Engineer: The target is a helix-turn-helix domain from Frankia, a fold best known for binding DNA. The binder is a nanobody of 121 residues, and both chains are numbered sequentially from their first residue, not by an antibody scheme.
Target sequence: MSDDEMLRTSELSRLIKVPVGTLRQWRHRGFGPLGFRVGGTVVYRRSEVDRWLAEQERAERERAPYCAGRASA
Starting nanobody: QVQLVESGGGLVQAGGSLRLSCAASGFTDDIIVMRWYRQAPGKEREWVAAIYVGTGSTYYADSVKGRFTISRDNAKNTVYLQMNSLKPEDTAVYYCNVLTISPRFRYSGYWGQGTQVTVSA
What does the site look like?

Analyst: It mixes oily and charged patches. On the target, Leu15, Ile16, Val18, Pro19, Trp26, Trp52 and Leu53 offer hydrophobic surface, while Arg14, Lys17, Arg46 and Arg63 sit among the acids Glu5, Asp50, Glu57 and Glu60. The nanobody's CDR3 covers much of the oily part with Phe105 and Tyr107, and its Arg106 pairs with target Glu60. CDR1 and CDR2 work around Leu15, Ile16 and Asp50, and binder Arg35 pairs with target Glu57. All of this is computed, not measured: structures and outcomes alike come from a model's own rating of the interface.

Engineer: The first variant is Ile31Met/Tyr52Gln. Ile31, in CDR1, lies lightly against target Lys17. Tyr52, in CDR2, packs on Leu15 and Leu53 and hydrogen-bonds to Asp50. What happens?

Analyst: Predicted binding is reduced, so the starting design remains the running best. The model can't place the variant with confidence, so its new contacts can't be read. Glutamine lacks tyrosine's aromatic ring, which may cost packing on the two leucines.

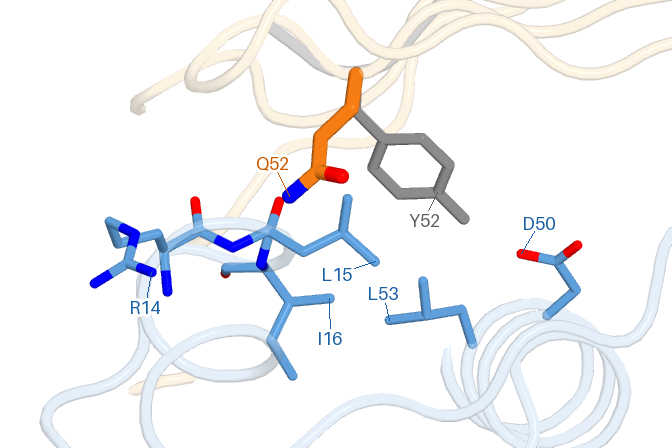
Tyr52Gln laid onto the earlier design's pose, near target Leu15, Asp50 and Leu53; old side chain gray, new one orange, target residues blue. Here and below, any dashes link polar atoms that lie close in one sampled model; the discussion ignores those that don't recur across predictions.

Engineer: Next is Tyr52Phe/Ser108Tyr. The same Tyr52 contacts are at stake, while Ser108, in CDR3, only grazes target Glu60.

Analyst: The model predicts a loss, and the running best stands. Here too the pose is too uncertain to give contacts. Phenylalanine keeps the ring but has no hydroxyl for a hydrogen bond with Asp50, a plausible part of the cost. The effect of Tyr108 can't be separated out.

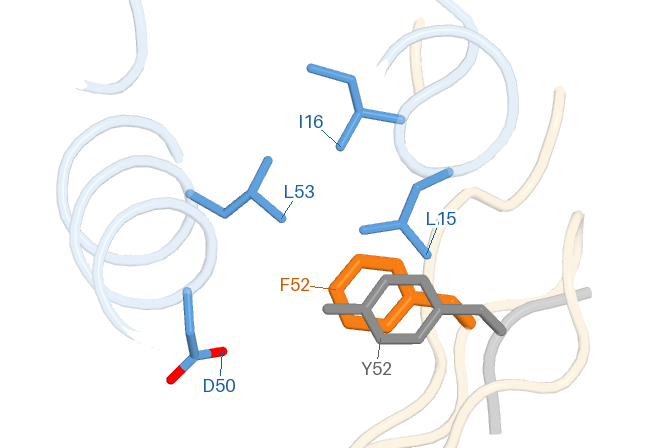
Tyr52Phe beside target Leu15, Ile16, Asp50 and Leu53.

Engineer: What about Gly54Ala/Tyr110Asn? Gly54, in CDR2, sits at the edge of contact with target Arg14 and Lys17. Tyr110, late in CDR3, lightly meets Glu57 and Arg70.

Analyst: Predicted binding is reduced, and the design to beat doesn't change. There is no reliable placement for either new residue. Both original contacts are slight, so they don't explain the loss.

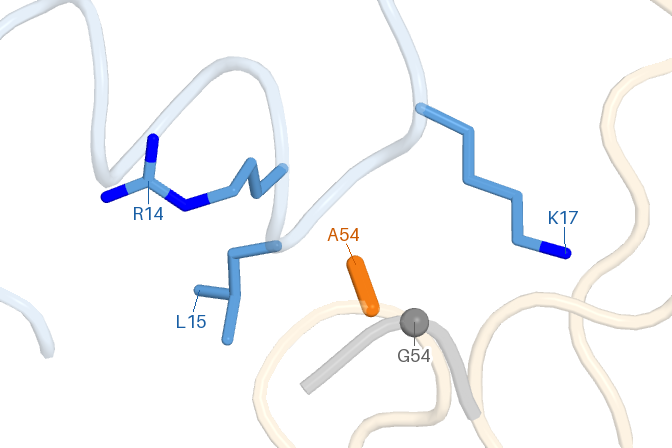
Gly54Ala laid onto the earlier design's pose, near target Arg14, Leu15 and Lys17.

Engineer: Consider Ile32Met/Gly109Ile. Ile32, in CDR1, packs on target Ile16; Gly109, in CDR3, has a marginal contact with Glu57.

Analyst: This is another predicted loss, and the starting design is kept. The modelled interface is too uncertain to interpret. One possible reason is that isoleucine at 109 sets an oily side chain beside the charged Glu57, but Met32 could equally be responsible.

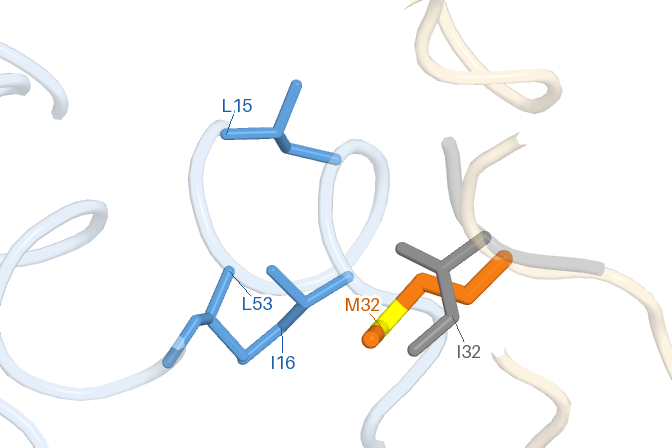
Ile32Met beside target Leu15, Ile16 and Leu53.

Engineer: Now two neighbors in CDR3, Phe105Gly/Arg106Pro. Phe105 packs on target Val18, Pro19, Thr22 and Trp26. Arg106 forms a salt bridge with Glu60 and packs on Arg63, despite the like charge there.

Analyst: Predicted binding is reduced, leaving the running best in place. The model has no trustworthy pose to offer. The likely reason is that glycine has no side chain to cover the oily patch and proline has no charge to pair with Glu60, though the pair doesn't show which matters more.

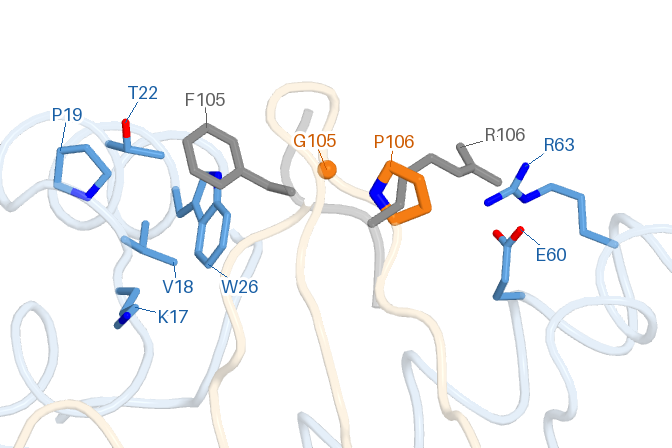
Phe105Gly/Arg106Pro near target Val18, Pro19, Thr22, Trp26, Glu60 and Arg63.

Engineer: The next variant is Ile32His/Tyr107Phe. Ile32 rests on target Ile16, and Tyr107, in CDR3, packs on Trp52, Leu53 and Gln56.

Analyst: The prediction is a loss, and neither replacement is carried forward. Contacts are again unreadable. Histidine is more polar than isoleucine, so it probably suits the oily Ile16 less well. Phe107 can't be judged from this pairing.

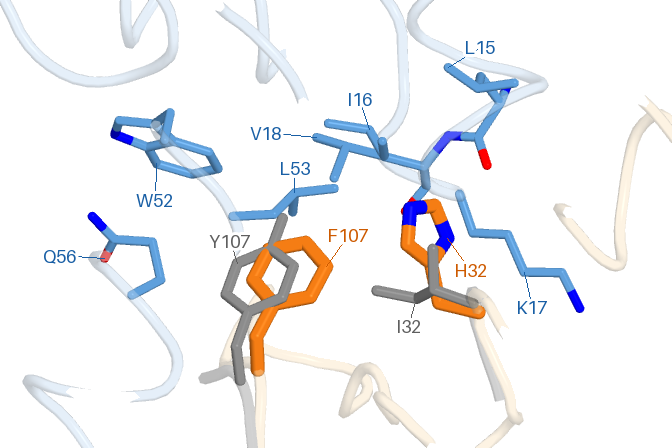
Ile32His/Tyr107Phe laid onto the earlier design's pose, near target Ile16, Trp52, Leu53 and Gln56.

Engineer: Then Asp30Thr/Ile31Thr, adjacent in CDR1. Both old residues touch target Lys17 only lightly.

Analyst: Predicted binding is reduced, and the running best is still the starting design. The model doesn't settle on a clear position for either threonine. Losing the negative charge of Asp30 near the positive Lys17 may contribute.

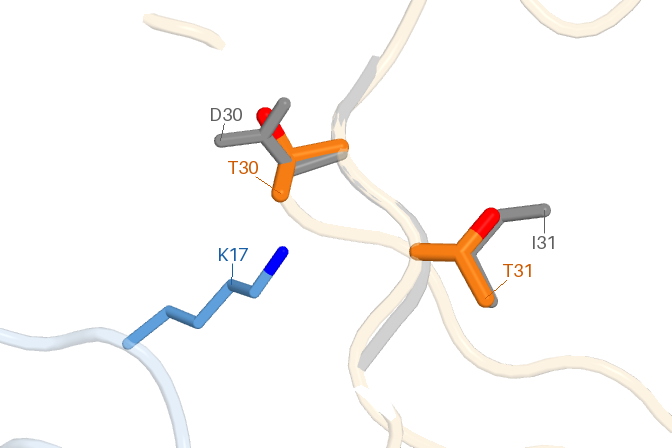
Asp30Thr/Ile31Thr laid onto the earlier design's pose, near target Lys17.

Engineer: How does Phe105Tyr/Tyr107Phe fare? Phe105 covers Val18, Pro19, Thr22 and Trp26, and Tyr107 lies on Trp52, Leu53 and Gln56.

Analyst: This brings a large predicted gain, and the variant becomes the running best. Both new side chains keep the target contacts of the old ones, and the backbone of Ile31 gains a hydrogen bond to Lys17. The pair in effect swaps which position carries the hydroxyl. A reasonable inference is that the purely oily ring suits the surface around Trp52 and Leu53, but the two replacements aren't tested apart.

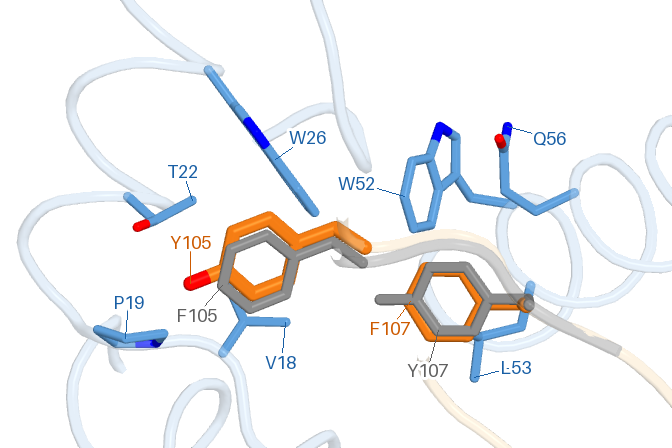
Phe105Tyr/Tyr107Phe near target Val18, Pro19, Thr22, Trp26, Trp52, Leu53 and Gln56.

Engineer: On that background comes Ile31Arg/Gly109Gln. Ile31 now has its backbone hydrogen bond to Lys17, and Gly109 still just reaches Glu57.

Analyst: The predicted loss is large, and the running best holds. No confident arrangement emerges for the new residues. Arginine at 31 would bring positive charge toward the positive Lys17, which probably hurts; the share due to Gln109 is unknown.

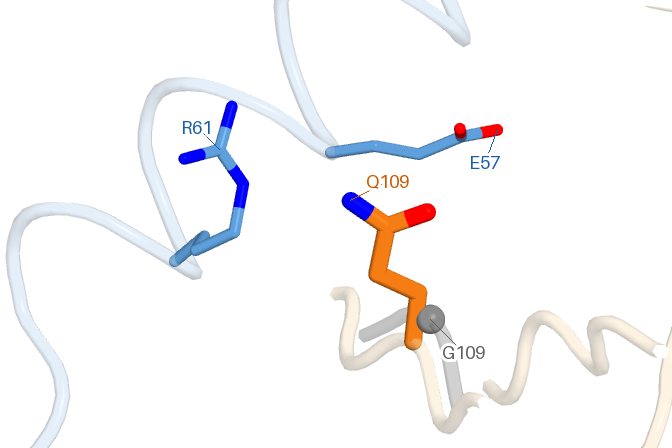
Gly109Gln near target Glu57 and Arg61.

Engineer: What of Asp30Glu/Tyr59Pro? Asp30 is lightly in touch with Lys17. Tyr59, in CDR2, hydrogen-bonds to target Glu5 and packs on Arg46.

Analyst: Predicted binding is reduced, so both replacements are dropped. This time the contacts are visible. Glu30 packs on Lys17 and forms a salt bridge with it, while Pro59 keeps only a faint contact with Arg46. Nearby, Tyr52 packs on Arg46, Val53 packs on Lys17, and Ser57 hydrogen-bonds to Arg46. The likeliest cost is at 59, where proline can't replace tyrosine's hydrogen bond to Glu5.

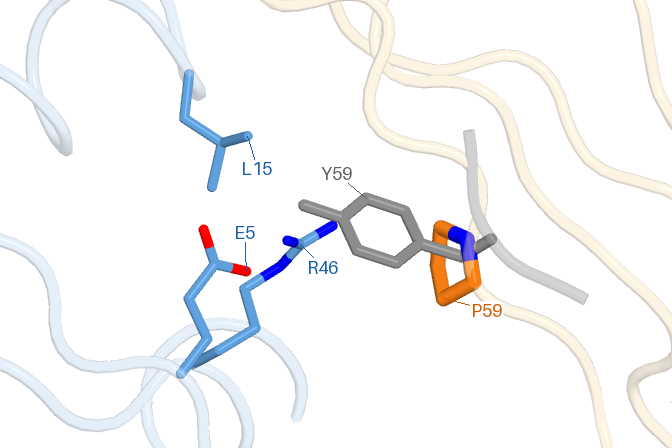
Tyr59Pro near target Glu5, Leu15 and Arg46.

Engineer: Next, Thr55Ile/Gly109Thr. Thr55, in CDR2, packs on target Arg14 and Leu15, and Gly109 has its slight contact with Glu57.

Analyst: A large loss is predicted, and the running best is unchanged. Yet Ile55 keeps both of the old contacts, Thr109 packs on Glu57, and Asp30 now packs on Lys17. Nothing in these contacts explains the drop.

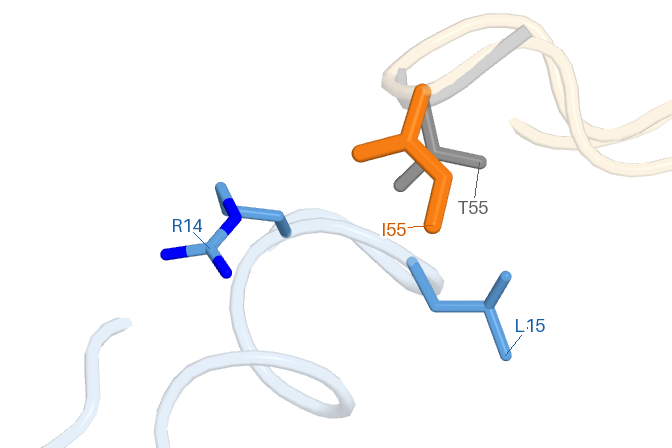
Thr55Ile beside target Arg14 and Leu15.

Engineer: And a related pair, Thr55Val/Gly109Ser, replacing the same two residues?

Analyst: Predicted binding is essentially unchanged, so the variant isn't adopted. Val55 still packs on Arg14 and Leu15, and Ser109 packs on Glu57. The similar contacts fit a flat result, although two small opposing effects could also cancel.

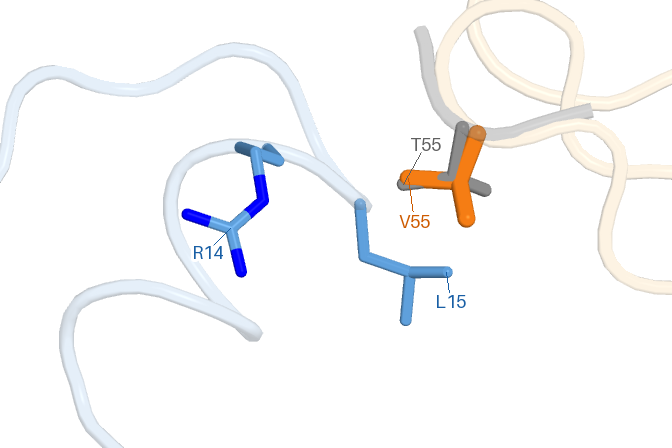
Thr55Val beside target Arg14 and Leu15.

Engineer: Take Ile32Val/Tyr105Gly. In the running best, Ile32 packs on Ile16 and Lys17, and Tyr105 covers Val18, Pro19, Thr22 and Trp26.

Analyst: The model predicts a loss, and the running best survives. Val32 keeps Ile16 but not Lys17, Gly105 has no lasting contact with the target, and the whole pose shifts, with Asp30 now packing on Lys17. The missing aromatic side chain at 105 is the probable cause, though Val32 changes at the same time.

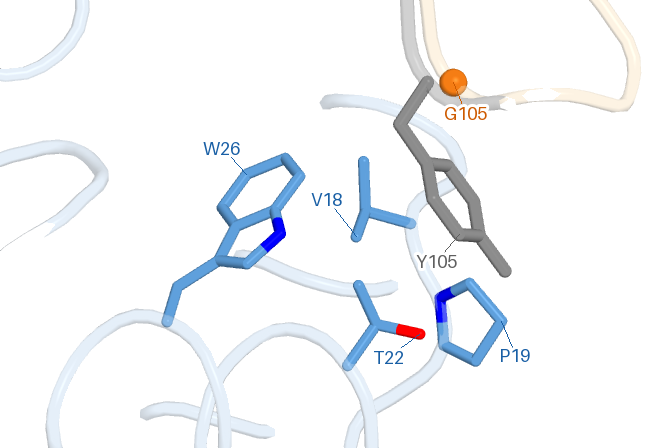
Tyr105Gly near target Val18, Pro19, Thr22 and Trp26.

Engineer: Now Phe107Leu/Gly109Arg. Phe107 packs on Trp52, Leu53 and Gln56, with Gly109 close to Glu57.

Analyst: Predicted binding falls by a large margin, and the variant is set aside. The model gives no dependable contacts for either residue. Leucine is oily but not aromatic, so it may cover Trp52 less well. Arg109 has an opposite charge nearby in Glu57, yet the pair still does badly.

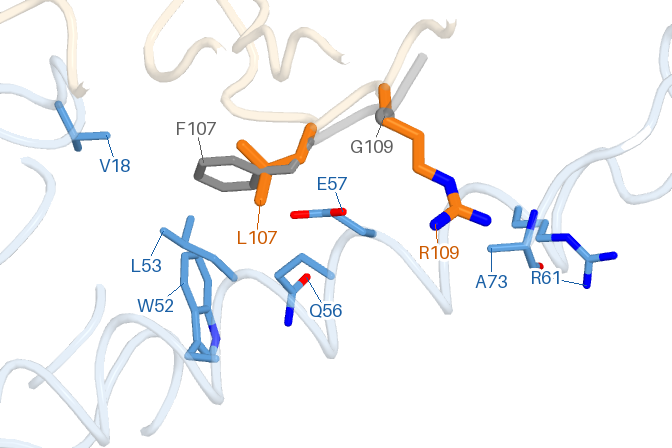
Phe107Leu/Gly109Arg near target Trp52, Leu53, Gln56, Glu57 and Arg61.

Engineer: What does Ser108Thr/Gly109Ser do? Ser108 skims Glu60, and Gly109 skims Glu57.

Analyst: There is a plain predicted gain, and this variant becomes the running best. Thr108 keeps the same slight contact with Glu60, while Ser109 packs on Glu57 and hydrogen-bonds to it. That bond is the likely source of the gain, since Ser109 paired with Val55 packed on Glu57 without it. Thr108 may still contribute.

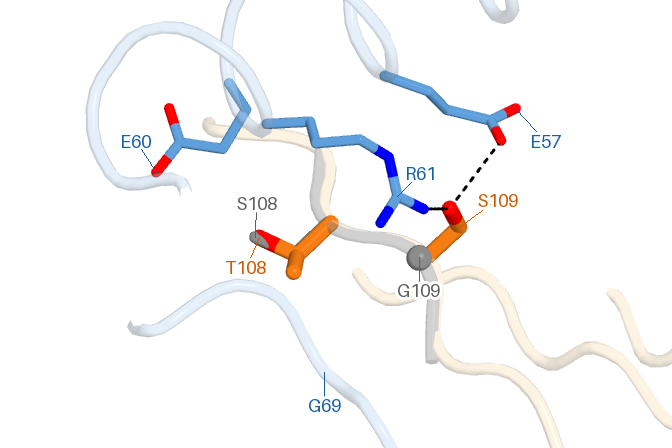
Ser108Thr/Gly109Ser near target Glu57, Glu60, Arg61 and Gly69.

Engineer: Then Phe107Tyr/Tyr110Met, which restores the starting residue at 107. Phe107 packs on Trp52, Leu53 and Gln56; Tyr110 lightly touches Gly69 and Arg70.

Analyst: The result is a large predicted loss, and the running best stays. Tyr107 holds all three contacts, but Met110 has no lasting one. Elsewhere, Leu99 no longer packs on Leu53, nor Ile101 on Lys17. Returning a polar hydroxyl to the oily patch may be part of the cost, but Met110 could be too.

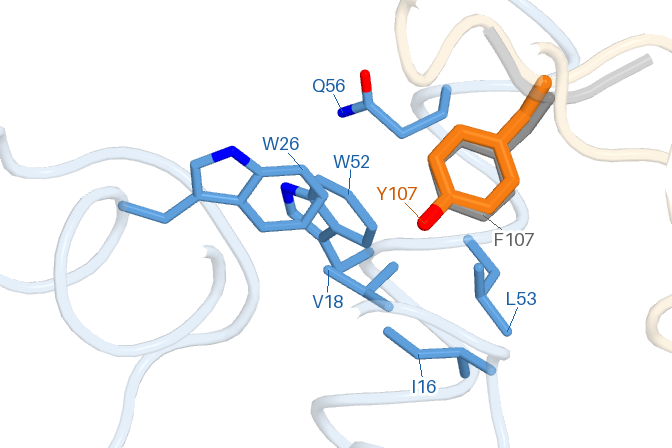
Phe107Tyr near target Ile16, Trp26, Trp52, Leu53 and Gln56.

Engineer: How about Ile32Val/Val33Ala in CDR1? Ile32 packs on Ile16, while Val33 has no lasting contact with the target.

Analyst: Predicted binding is improved, a plain gain, and the pair joins the running best. Val32 still packs on Ile16, and Ala33, like Val33, doesn't touch the target. Phe107 now packs on Ile16 as well, while Tyr105 gives up Val18. Perhaps the smaller side chains let Phe107 settle against Ile16, but the contacts can't divide the credit.

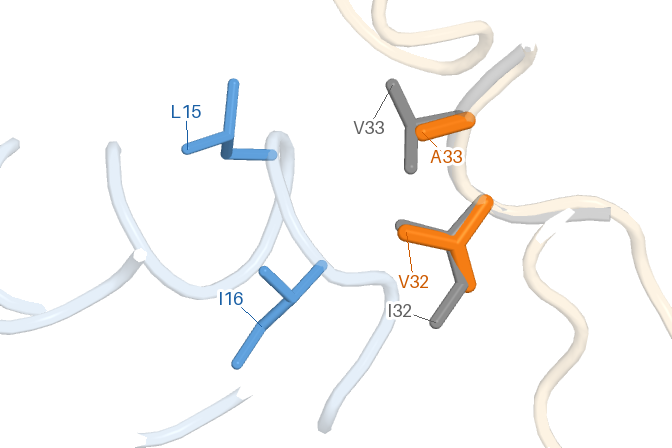
Ile32Val/Val33Ala near target Leu15 and Ile16.

Engineer: Which design is best overall, and how does it differ from the start?

Analyst: It is that same variant. It carries Ile32Val, Val33Ala, Phe105Tyr, Tyr107Phe, Ser108Thr and Gly109Ser, and its predicted gain over the starting design is large, with a confident modelled interface.
Best design: QVQLVESGGGLVQAGGSLRLSCAASGFTDDIVAMRWYRQAPGKEREWVAAIYVGTGSTYYADSVKGRFTISRDNAKNTVYLQMNSLKPEDTAVYYCNVLTISPRYRFTSYWGQGTQVTVSA

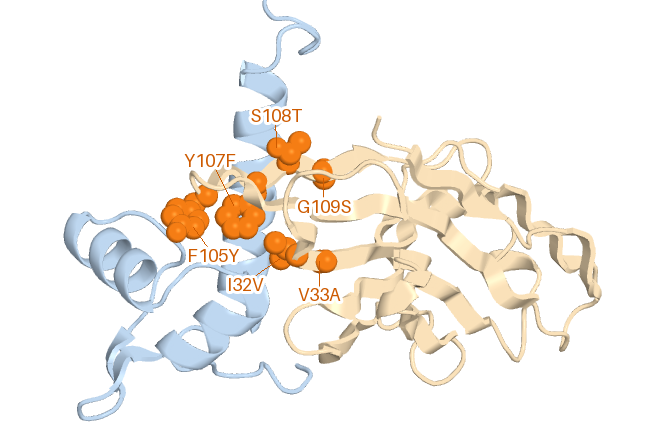
The whole final complex, target pale blue and binder pale orange, with the side chains that differ from the start as orange spheres.

Engineer: So what does this target want from a binder?

Analyst: The predictions favor aromatic side chains in CDR3 above all. Position 107 meets Trp52, Leu53 and Gln56, and phenylalanine looks best there: variants with leucine or a return to tyrosine fall sharply, though each has a partner change. Position 105 wants a large ring over Pro19, Thr22 and Trp26; tyrosine serves well, and both glycine variants lose.

At 109, serine is the most promising choice, because it can hydrogen-bond to Glu57. Isoleucine, glutamine, threonine and arginine all appear in losing pairs. Keeping Arg106 to pair with Glu60 and Arg35 to pair with Glu57 is also sensible, although only Arg106 is ever replaced, and never alone.

In CDR2, Tyr52 seems to need both its ring and its hydroxyl, for Leu15 and Asp50, and Tyr59 is best left to bond with Glu5. Position 55 tolerates valine, at least beside Ser109. In CDR1, a small oily residue such as valine suits 32, against Ile16, while methionine and histidine appear only in losses. Near Lys17, a negative charge at 30 makes sense and a positive one at 31 is best avoided.

The main things to avoid are stripping the rings from CDR3, putting polar groups against the oily patch, and adding positive charge beside Lys17. Most replacements come in pairs, so these are leanings to test one at a time, and whether any of these designs really binds is unknown.